# Mutating a minibinder against a bacterial GYD family protein

A leucine on one helix of the target, a bacterial GYD family protein, sits in the middle of this binding site, with four hydrophobic side chains of a 64-residue minibinder gathered around it.

Target sequence: MPTYVTLWKYTRDGLMDMKNTPERYEAVKKIISDAGGKLLSIYGLIGEYDVITIMEMPDEKVAASTVLRICSKGRIVSRTMTALSIDDFLKITKEV

Starting binder: SPELDRLLDAVVAAKTVDELRAAMAAVMDFMSREHGKRFTVPVPGEDKPDGGMDISFEITVDDD

Computed backbone of the complex, before any changes:
């Protein structure tokens, strides 16, 4: 399955309701799993973004749909990138 | 929400990058109505040099 990296940033509403963070984390895991994906890693961040996730998803459209569902409550927004294995990335850097 | 589910199904069903962007914009319009502030997807998707499709996108909100 393809790998996606998503950087997440709390909205104002999300920051005002931080006490529910453990429940949101469990809901995110369930949303990803129900879509046929797998959460590989998750970290809290100090900086412009608040959370990073690394996940496997069936394809790019399911990945987009899943991220949009997570954002749909208006508490978090995101930036998503397709990730390549290091081997695949190095193949691309050798090609112009 | 049944409307959200339908809009997200359209994202999964998209056959072109233009259809995908339109479906994602419809989700943004839904979220903007639901939450009373503007959500947008300003980062376009791109075709990959090897003939694949690379999806890079950003969801933003106007919190003012």
């Amino acid at each position: 399955m393809p790998t996606y990296v998503t950087l997440w940033k709390y909205t104002r509403d999300g920051l005002m309701d931080m006490k529910n963070t453990p429940e949101r984390y469990e809901a995110v895991k369930k949303i990803i799993s129900d879509a046929g994906g797998k959460l590989l890693s998750i970290y809290g961040l100090i900086g412009e973004y608040d959370v990073i996730t690394i996940m496997e998803m069936p394809d790019e459209k399911v990945a987009a749909s899943t991220v949009l569902r997570i954002c749909s409550k208006g508490r978090i927004v995101s930036r998503t990138m397709t990730a390549l294995s290091i081997d695949d990335f190095l193949k691309i850097t050798k090609e112009v | 929400s049944p409307e959200l589910d339908r809009l997200l199904d359209a994202v999964v069903a998209a056959k072109t990058v233009d259809e995908l962007r339109a479906a994602m914009a419809a989700v943004m319009d839904f979220m903007s109505r639901e939450h009373g502030k503007r959500f947008t997807v300003p980062v376009p998707g791109e075709d990959k040099p090897d003939g694949g499709m690379d999806i890079s996108f950003e969801i933003t909100v106007d919190d003012d």

That leucine is Leu68, and the binder meets it with Leu8 from helix 1, Met24 and Val27 from helix 2, and Ile59 from strand 4. Strand 4 also pairs with a target strand through backbone hydrogen bonds to Ser78 and Thr80.

All structures and changes in binding here are a model's predictions, with nothing measured. Each mutant is compared with the parent sequence, meaning the best design up to that point.

## L8Y

L8Y, in helix 1, ranks worse. The binder's Leu8 lies against target Ser65, Leu68 and Arg69, and tyrosine keeps only the last two. Binder Leu4 also leaves target Ser72, and binder His35 loses its hydrogen bond to target Gly74, so the larger ring may be nudging the helices out of place.

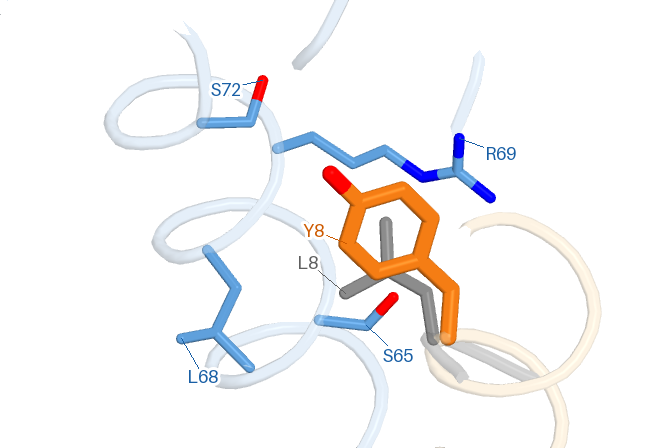
L8Y, with the old side chain in gray, the new one in orange, and target Ser65, Leu68, Arg69 and Ser72 in blue. These views use one predicted model apiece and draw its polar contacts as dashes; the description keeps to bonds found in a majority of the models.

## V11L

V11L is predicted to be harmless, with no gain to carry forward. The longer side chain in helix 1 keeps target Ser65 and reaches Lys61, but binder Leu8 loses target Ser65, and binder Met24 loses target Ala64 and Leu68. The gains and losses may simply cancel.

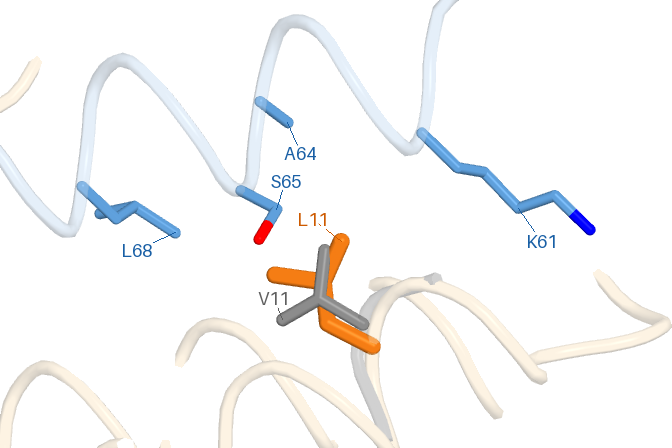
V11L with target Lys61, Ala64, Ser65 and Leu68.

## D54T

The D54T mutant ranks about level with the parent sequence, which stays. Aspartate and threonine both only graze target Thr82 from strand 3, so the negative charge probably contributes little here.

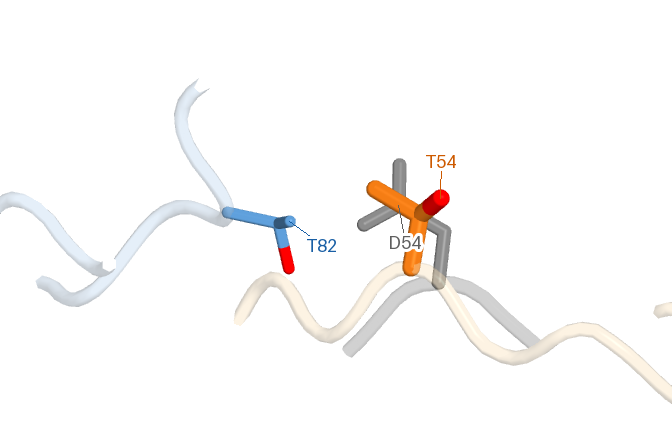
D54T beside target Thr82.

## I55V

With I55V, also in strand 3, the ranking hardly moves. Valine still rests against target Glu60, although the backbone hydrogen bond to target Thr82 disappears. Neither that bond nor the extra methyl group seems essential, but without a gain Ile55 remains.

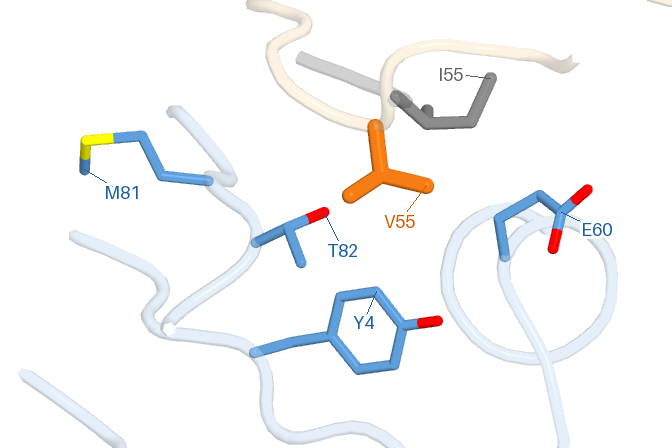
I55V with target Tyr4, Glu60, Met81 and Thr82.

## V12I

V12I is predicted to be neutral and is not kept. This helix 1 position trades a contact with target Val62 for one with Ser65, and either branched hydrophobic residue appears to serve.

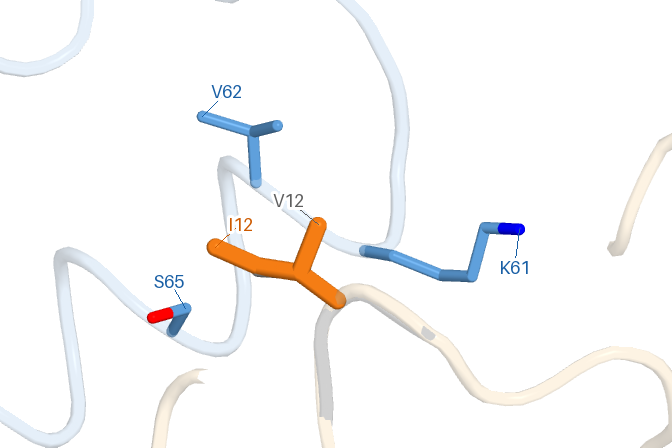
V12I near target Lys61, Val62 and Ser65.

## V11H and F57W

Together, V11H and F57W rank far worse. In the parent sequence, Val11 touches target Ser65, while Phe57 fits against target Ala64, Val67 and Thr80 and pairs with the Thr80 backbone. The mutant cannot be placed reliably on the target, leaving no new contacts to inspect. Tryptophan may be too large or histidine too polar, and the two effects cannot be separated.

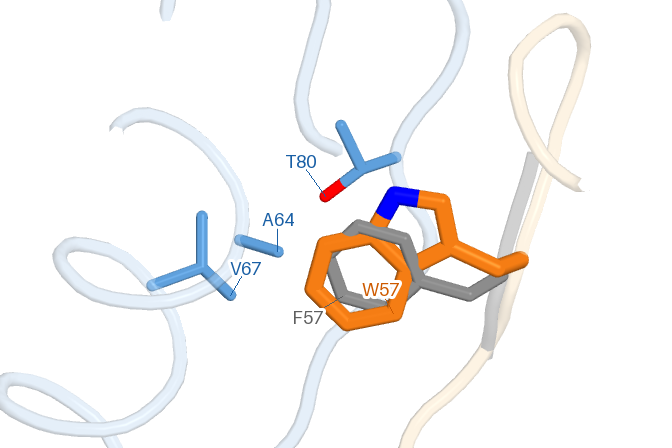
F57W with target Ala64, Val67 and Thr80.

## L8Q

L8Q is predicted to be harmful. Glutamine hydrogen-bonds to both the side chain and backbone of target Ser65, but gives up leucine's packing against Leu68 and Arg69. As with tyrosine, binder Leu4 loses target Ser72. Both results suggest that a medium-sized aliphatic residue seats helix 1 better than one with a polar tip.

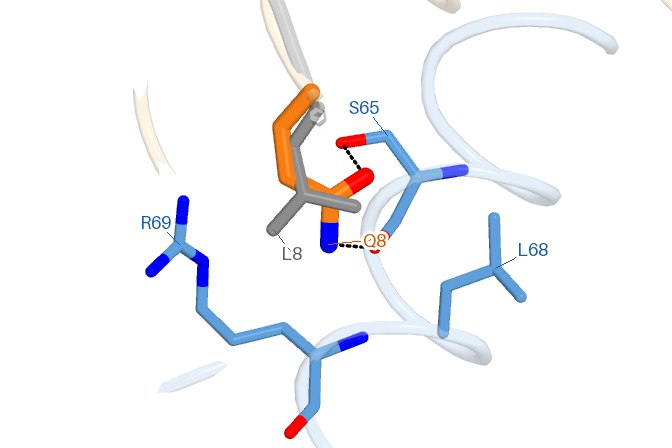
L8Q with target Ser65, Leu68 and Arg69.

## M24D and F57I

The mutant carrying M24D and F57I ranks worse. Binder Met24 covers target Ala64 and Leu68, whereas aspartate only brushes Leu68. Binder Ile57 preserves the strand pairing but falls short of target Val67. A charge beside a hydrophobic patch and the loss of a space-filling ring are both plausible costs.

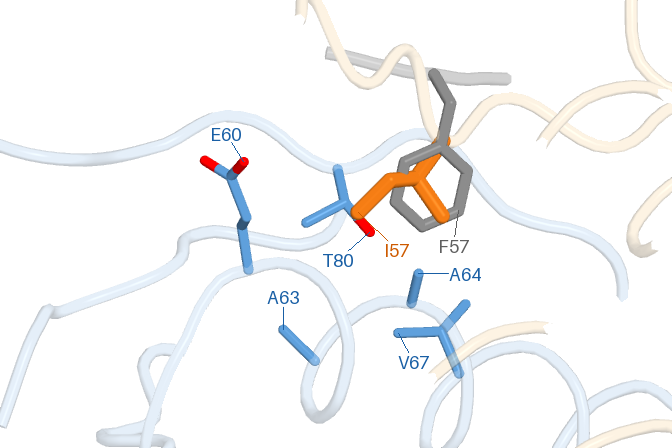
F57I with target Glu60, Ala63, Ala64, Val67 and Thr80.

## F39N and D63E

Combining F39N with D63E is predicted to be very harmful. Phe39, in binder strand 1, lies over target Gly74 and Val77, and asparagine holds no lasting contact there. Near the binder's C-terminus, Glu63 retains aspartate's contacts with target Arg12 and adds Thr11. The missing ring is therefore the likelier cause, though neither mutation is tested alone.

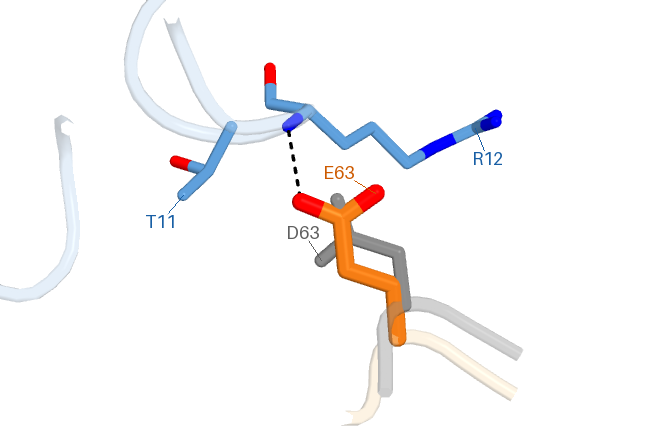
D63E beside target Thr11 and Arg12.

## H35F and M53P

H35F with M53P ranks far worse, and the modelled complex is too uncertain to read. In the parent sequence, His35 of helix 2 hydrogen-bonds to the backbone of target Ser72 and Gly74, and Met53 of strand 3 touches target Glu60. Phenylalanine cannot make those side-chain bonds, while proline removes a backbone NH and can distort a strand. Either could be responsible.

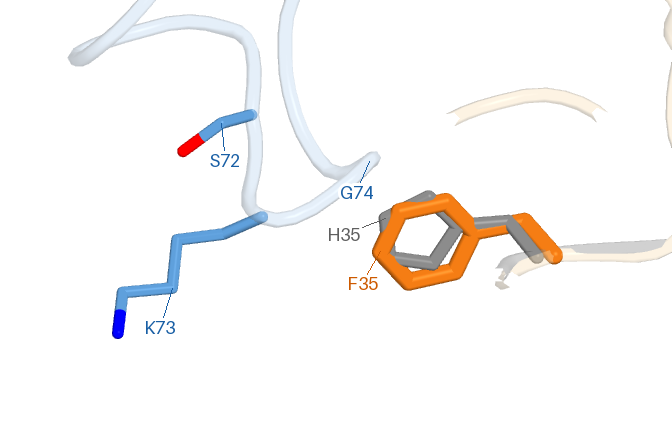
H35F with target Ser72, Lys73 and Gly74.

## M31I and F39W

M31I and F39W together rank better, and this mutant becomes the parent sequence. Binder Trp39 keeps phenylalanine's contacts with target Gly74 and Val77 and extends to Thr11. In helix 2, Ile31 holds target Ser72 but loses methionine's contact with Cys71.

Glycine leaves the target backbone open to a flat ring, so the broader indole is an attractive explanation, although this pair alone cannot establish it. The gain comes despite lost hydrogen bonds to target Gly74 and Thr82.

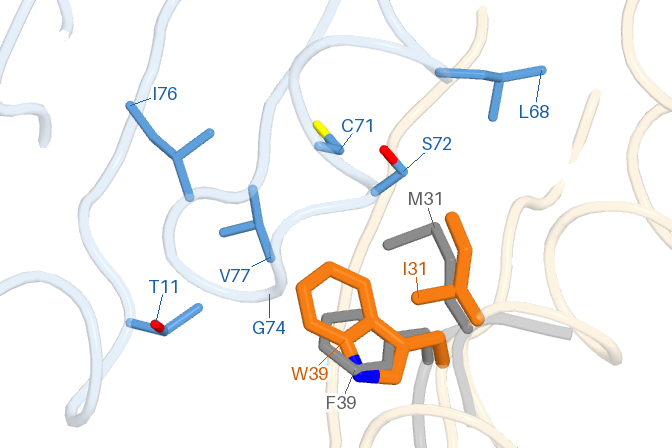
M31I and F39W with target residues including Thr11, Cys71, Ser72, Gly74 and Val77.

## P42E

P42E is predicted to be helpful and joins the parent sequence. Neither proline nor glutamate at this strand 1 position makes a persistent target contact, so direct contacts do not explain the result. Elsewhere, binder Val11 gains target Ala64 and Leu68, and binder Ser56 gains target Met81. Replacing proline may let the binder's sheet settle more favorably.

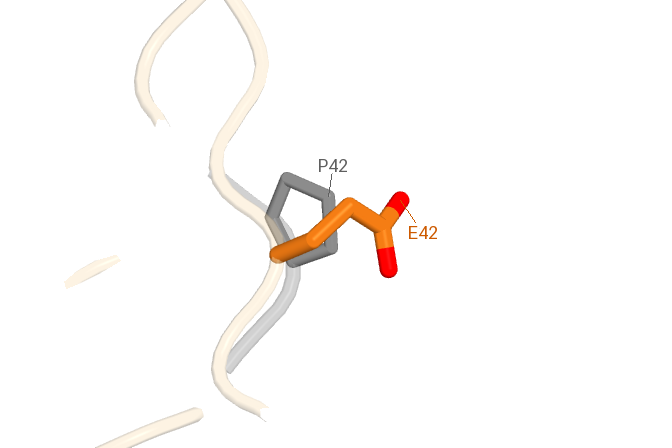
P42E, with no target residue close enough to draw.

## I31M and I59T

Making I31M and I59T leaves the ranking about the same, so neither is kept. The restored Met31 regains target Cys71. In strand 4, Thr59 gives up isoleucine's packing on target Leu68 and Cys71, but keeps the backbone pairing and adds hydrogen bonds to target Ser78. These additions may offset the lost hydrophobic contact.

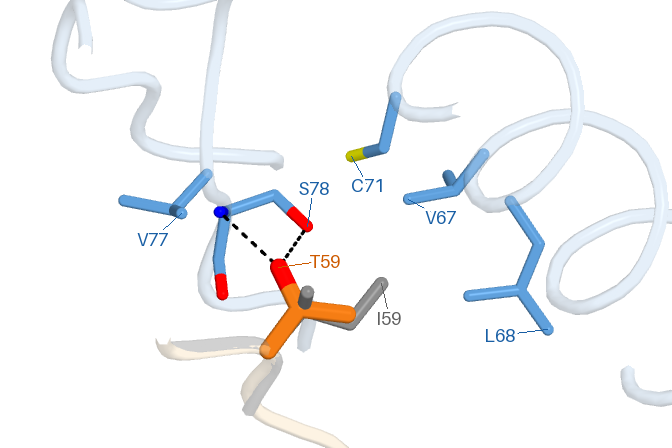
I59T with target Val67, Leu68, Cys71, Val77 and Ser78.

## A14S and M53I

A14S plus M53I ranks worse. Ala14, in a binder loop, has a backbone hydrogen bond with target Lys61, which serine only skims. Binder Met53 by now lies against target Glu60 and Lys61, with a backbone hydrogen bond to Glu60. Isoleucine exchanges all that for a bond to target Thr82, while binder Ile55 picks up target Tyr4 and Thr82. Strand 3 seems to shift away from the target helix, but either mutation could carry the cost.

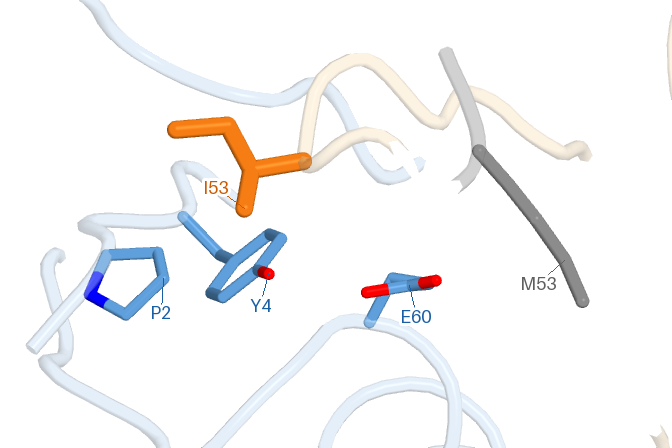
M53I with target Pro2, Tyr4 and Glu60, the old binder overlaid on the new pose.

## A14T and I59F

The pairing of A14T and I59F is predicted to be harmful. Binder Thr14 retains the bond to target Lys61, and Phe59 adds target Val67 to the existing Leu68 and Cys71 contacts. However, binder Val11 loses target Ala64 and Leu68. The ring may crowd the shared patch, or threonine may disturb the loop after helix 1.

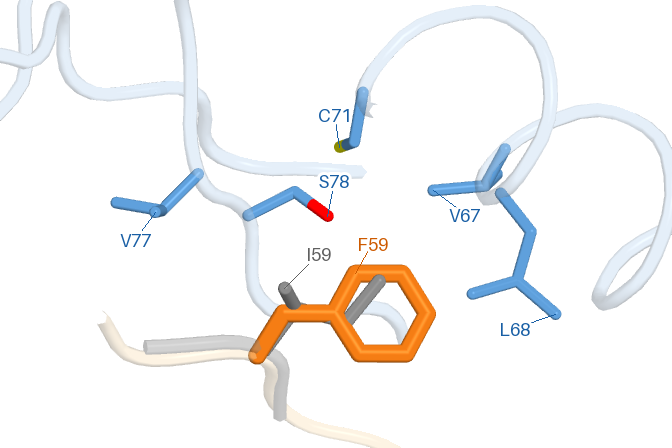
I59F among target Val67, Leu68, Cys71, Val77 and Ser78.

## I59T

On its own, I59T is predicted to be harmless, and the parent sequence keeps isoleucine. Threonine touches target Cys71 and again adds hydrogen bonds to Ser78. Target Leu68 loses binder residues 8, 11 and 59 but gains Met28.

Since the Thr59 mutants rank level with the parent sequence whether position 31 is methionine or isoleucine, F39W probably supplied most of the earlier gain it shared with M31I.

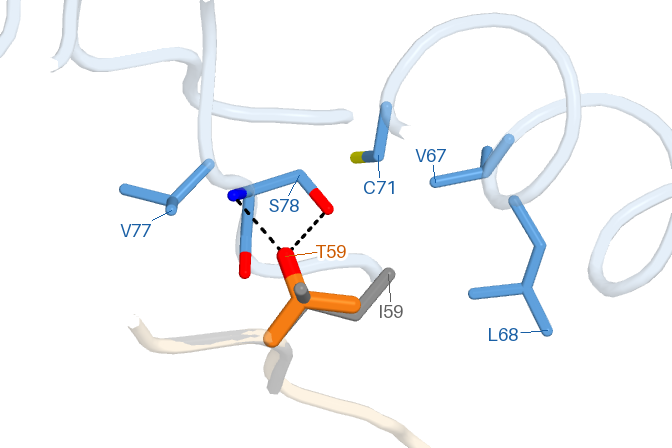
I59T beside target Val67, Leu68, Cys71, Val77 and Ser78.

## M28A and F30W

No real change is predicted for M28A with F30W, and neither is adopted. Binder Met28 has only a glancing contact with target Leu68, which alanine loses, while Trp30 just reaches target Ser72 where phenylalanine had no stable contact. Both helix 2 positions look peripheral.

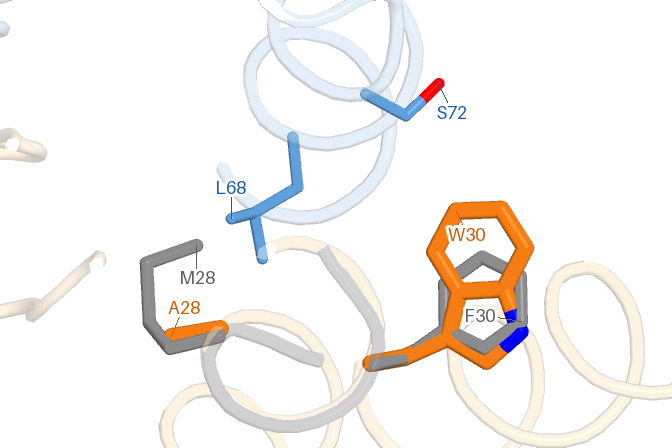
M28A and F30W with target Leu68 and Ser72.

## M53Y

M53Y ranks worse than the parent sequence. Tyrosine leaves target Glu60 and Lys61 for Pro2 and a backbone hydrogen bond to Thr82. Binder Ile55 again gains target Tyr4 and Thr82, and binder Ala14 loses its bond to target Lys61. This echoes the mutant containing M53I and suggests that flexible methionine's hold on the target helix is worth more than the added strand contacts.

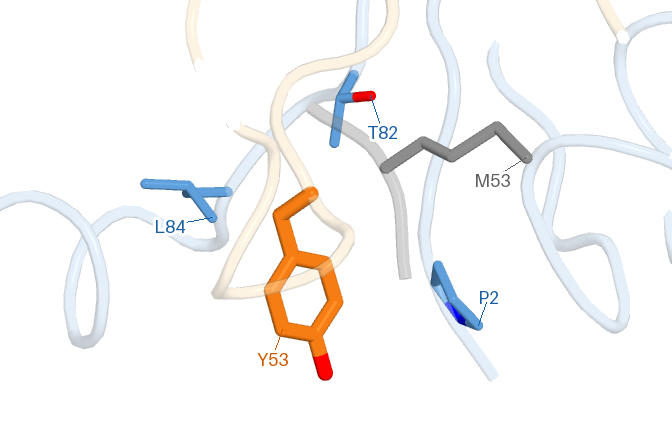
M53Y with target Pro2, Thr82 and Leu84, the old binder overlaid on the new pose.

## L20M and I59Y

L20M together with I59Y ranks far worse. In helix 2, Met20 presses on target Lys61, which leucine hardly reached. Binder Tyr59 keeps isoleucine's contacts, adds target Val67 and hydrogen-bonds to the Ala64 backbone. Meanwhile binder Val11 loses target Ala64 and Leu68, as it did with Phe59, and binder Ala14 loses target Lys61. An aromatic residue at 59 may wedge helix 1 away, though both such mutants carry a second mutation.

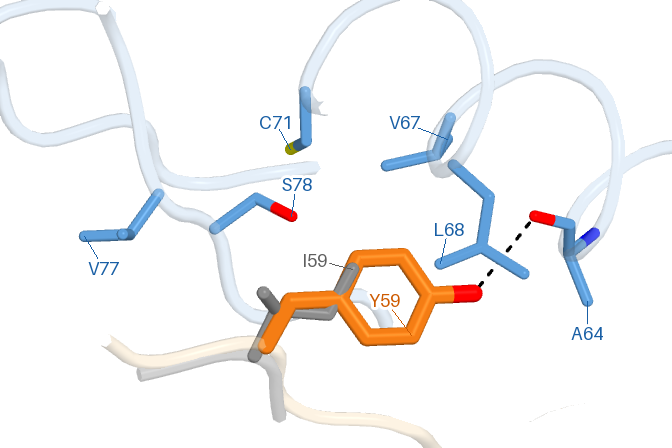
I59Y with target Ala64, Val67, Leu68, Cys71, Val77 and Ser78.

## The resulting design and what this target wants

The best design carries M31I, F39W and P42E. It ranks far better than the starting binder, and its interface is predicted with confidence.

Final binder: SPELDRLLDAVVAAKTVDELRAAMAAVMDFISREHGKRWTVEVPGEDKPDGGMDISFEITVDDD

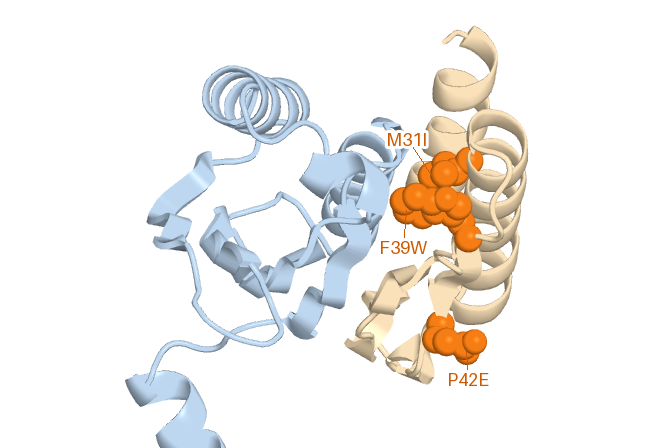
The final complex, with the target in pale blue, the binder in pale orange and the mutated side chains as orange spheres.

The predictions favor a hydrophobic cover over the target helix around Ala64 and Leu68, supplied by binder Leu8, Val11, Met24 and Val27. Alongside it, strand 4 pairs with target Ser78 and Thr80, preferably with phenylalanine at binder position 57 and a compact branched residue, isoleucine or threonine, at 59.

At one end of the site, they favor a large aromatic residue at binder position 39, lying over target Thr11, Gly74, Ile76 and Val77, with binder His35 bonding to the target backbone nearby. At the other end, they favor binder Met53 against target Glu60 and Lys61. Away from the interface, glutamate is preferred to proline at binder position 42. The salt bridges from binder Asp5 and Lys37 to target Arg69 and Asp13 persist, but no mutant tests them.

The clearest things to avoid are tyrosine or glutamine at binder position 8 and tyrosine at 53. Double mutants also caution against aromatic residues at 59, a charge at 24, a small polar residue at 39, and replacing His35 or Phe57. Several lower-ranking mutants gain contacts at the mutated residue, so check what each new side chain costs the rest of the modelled interface.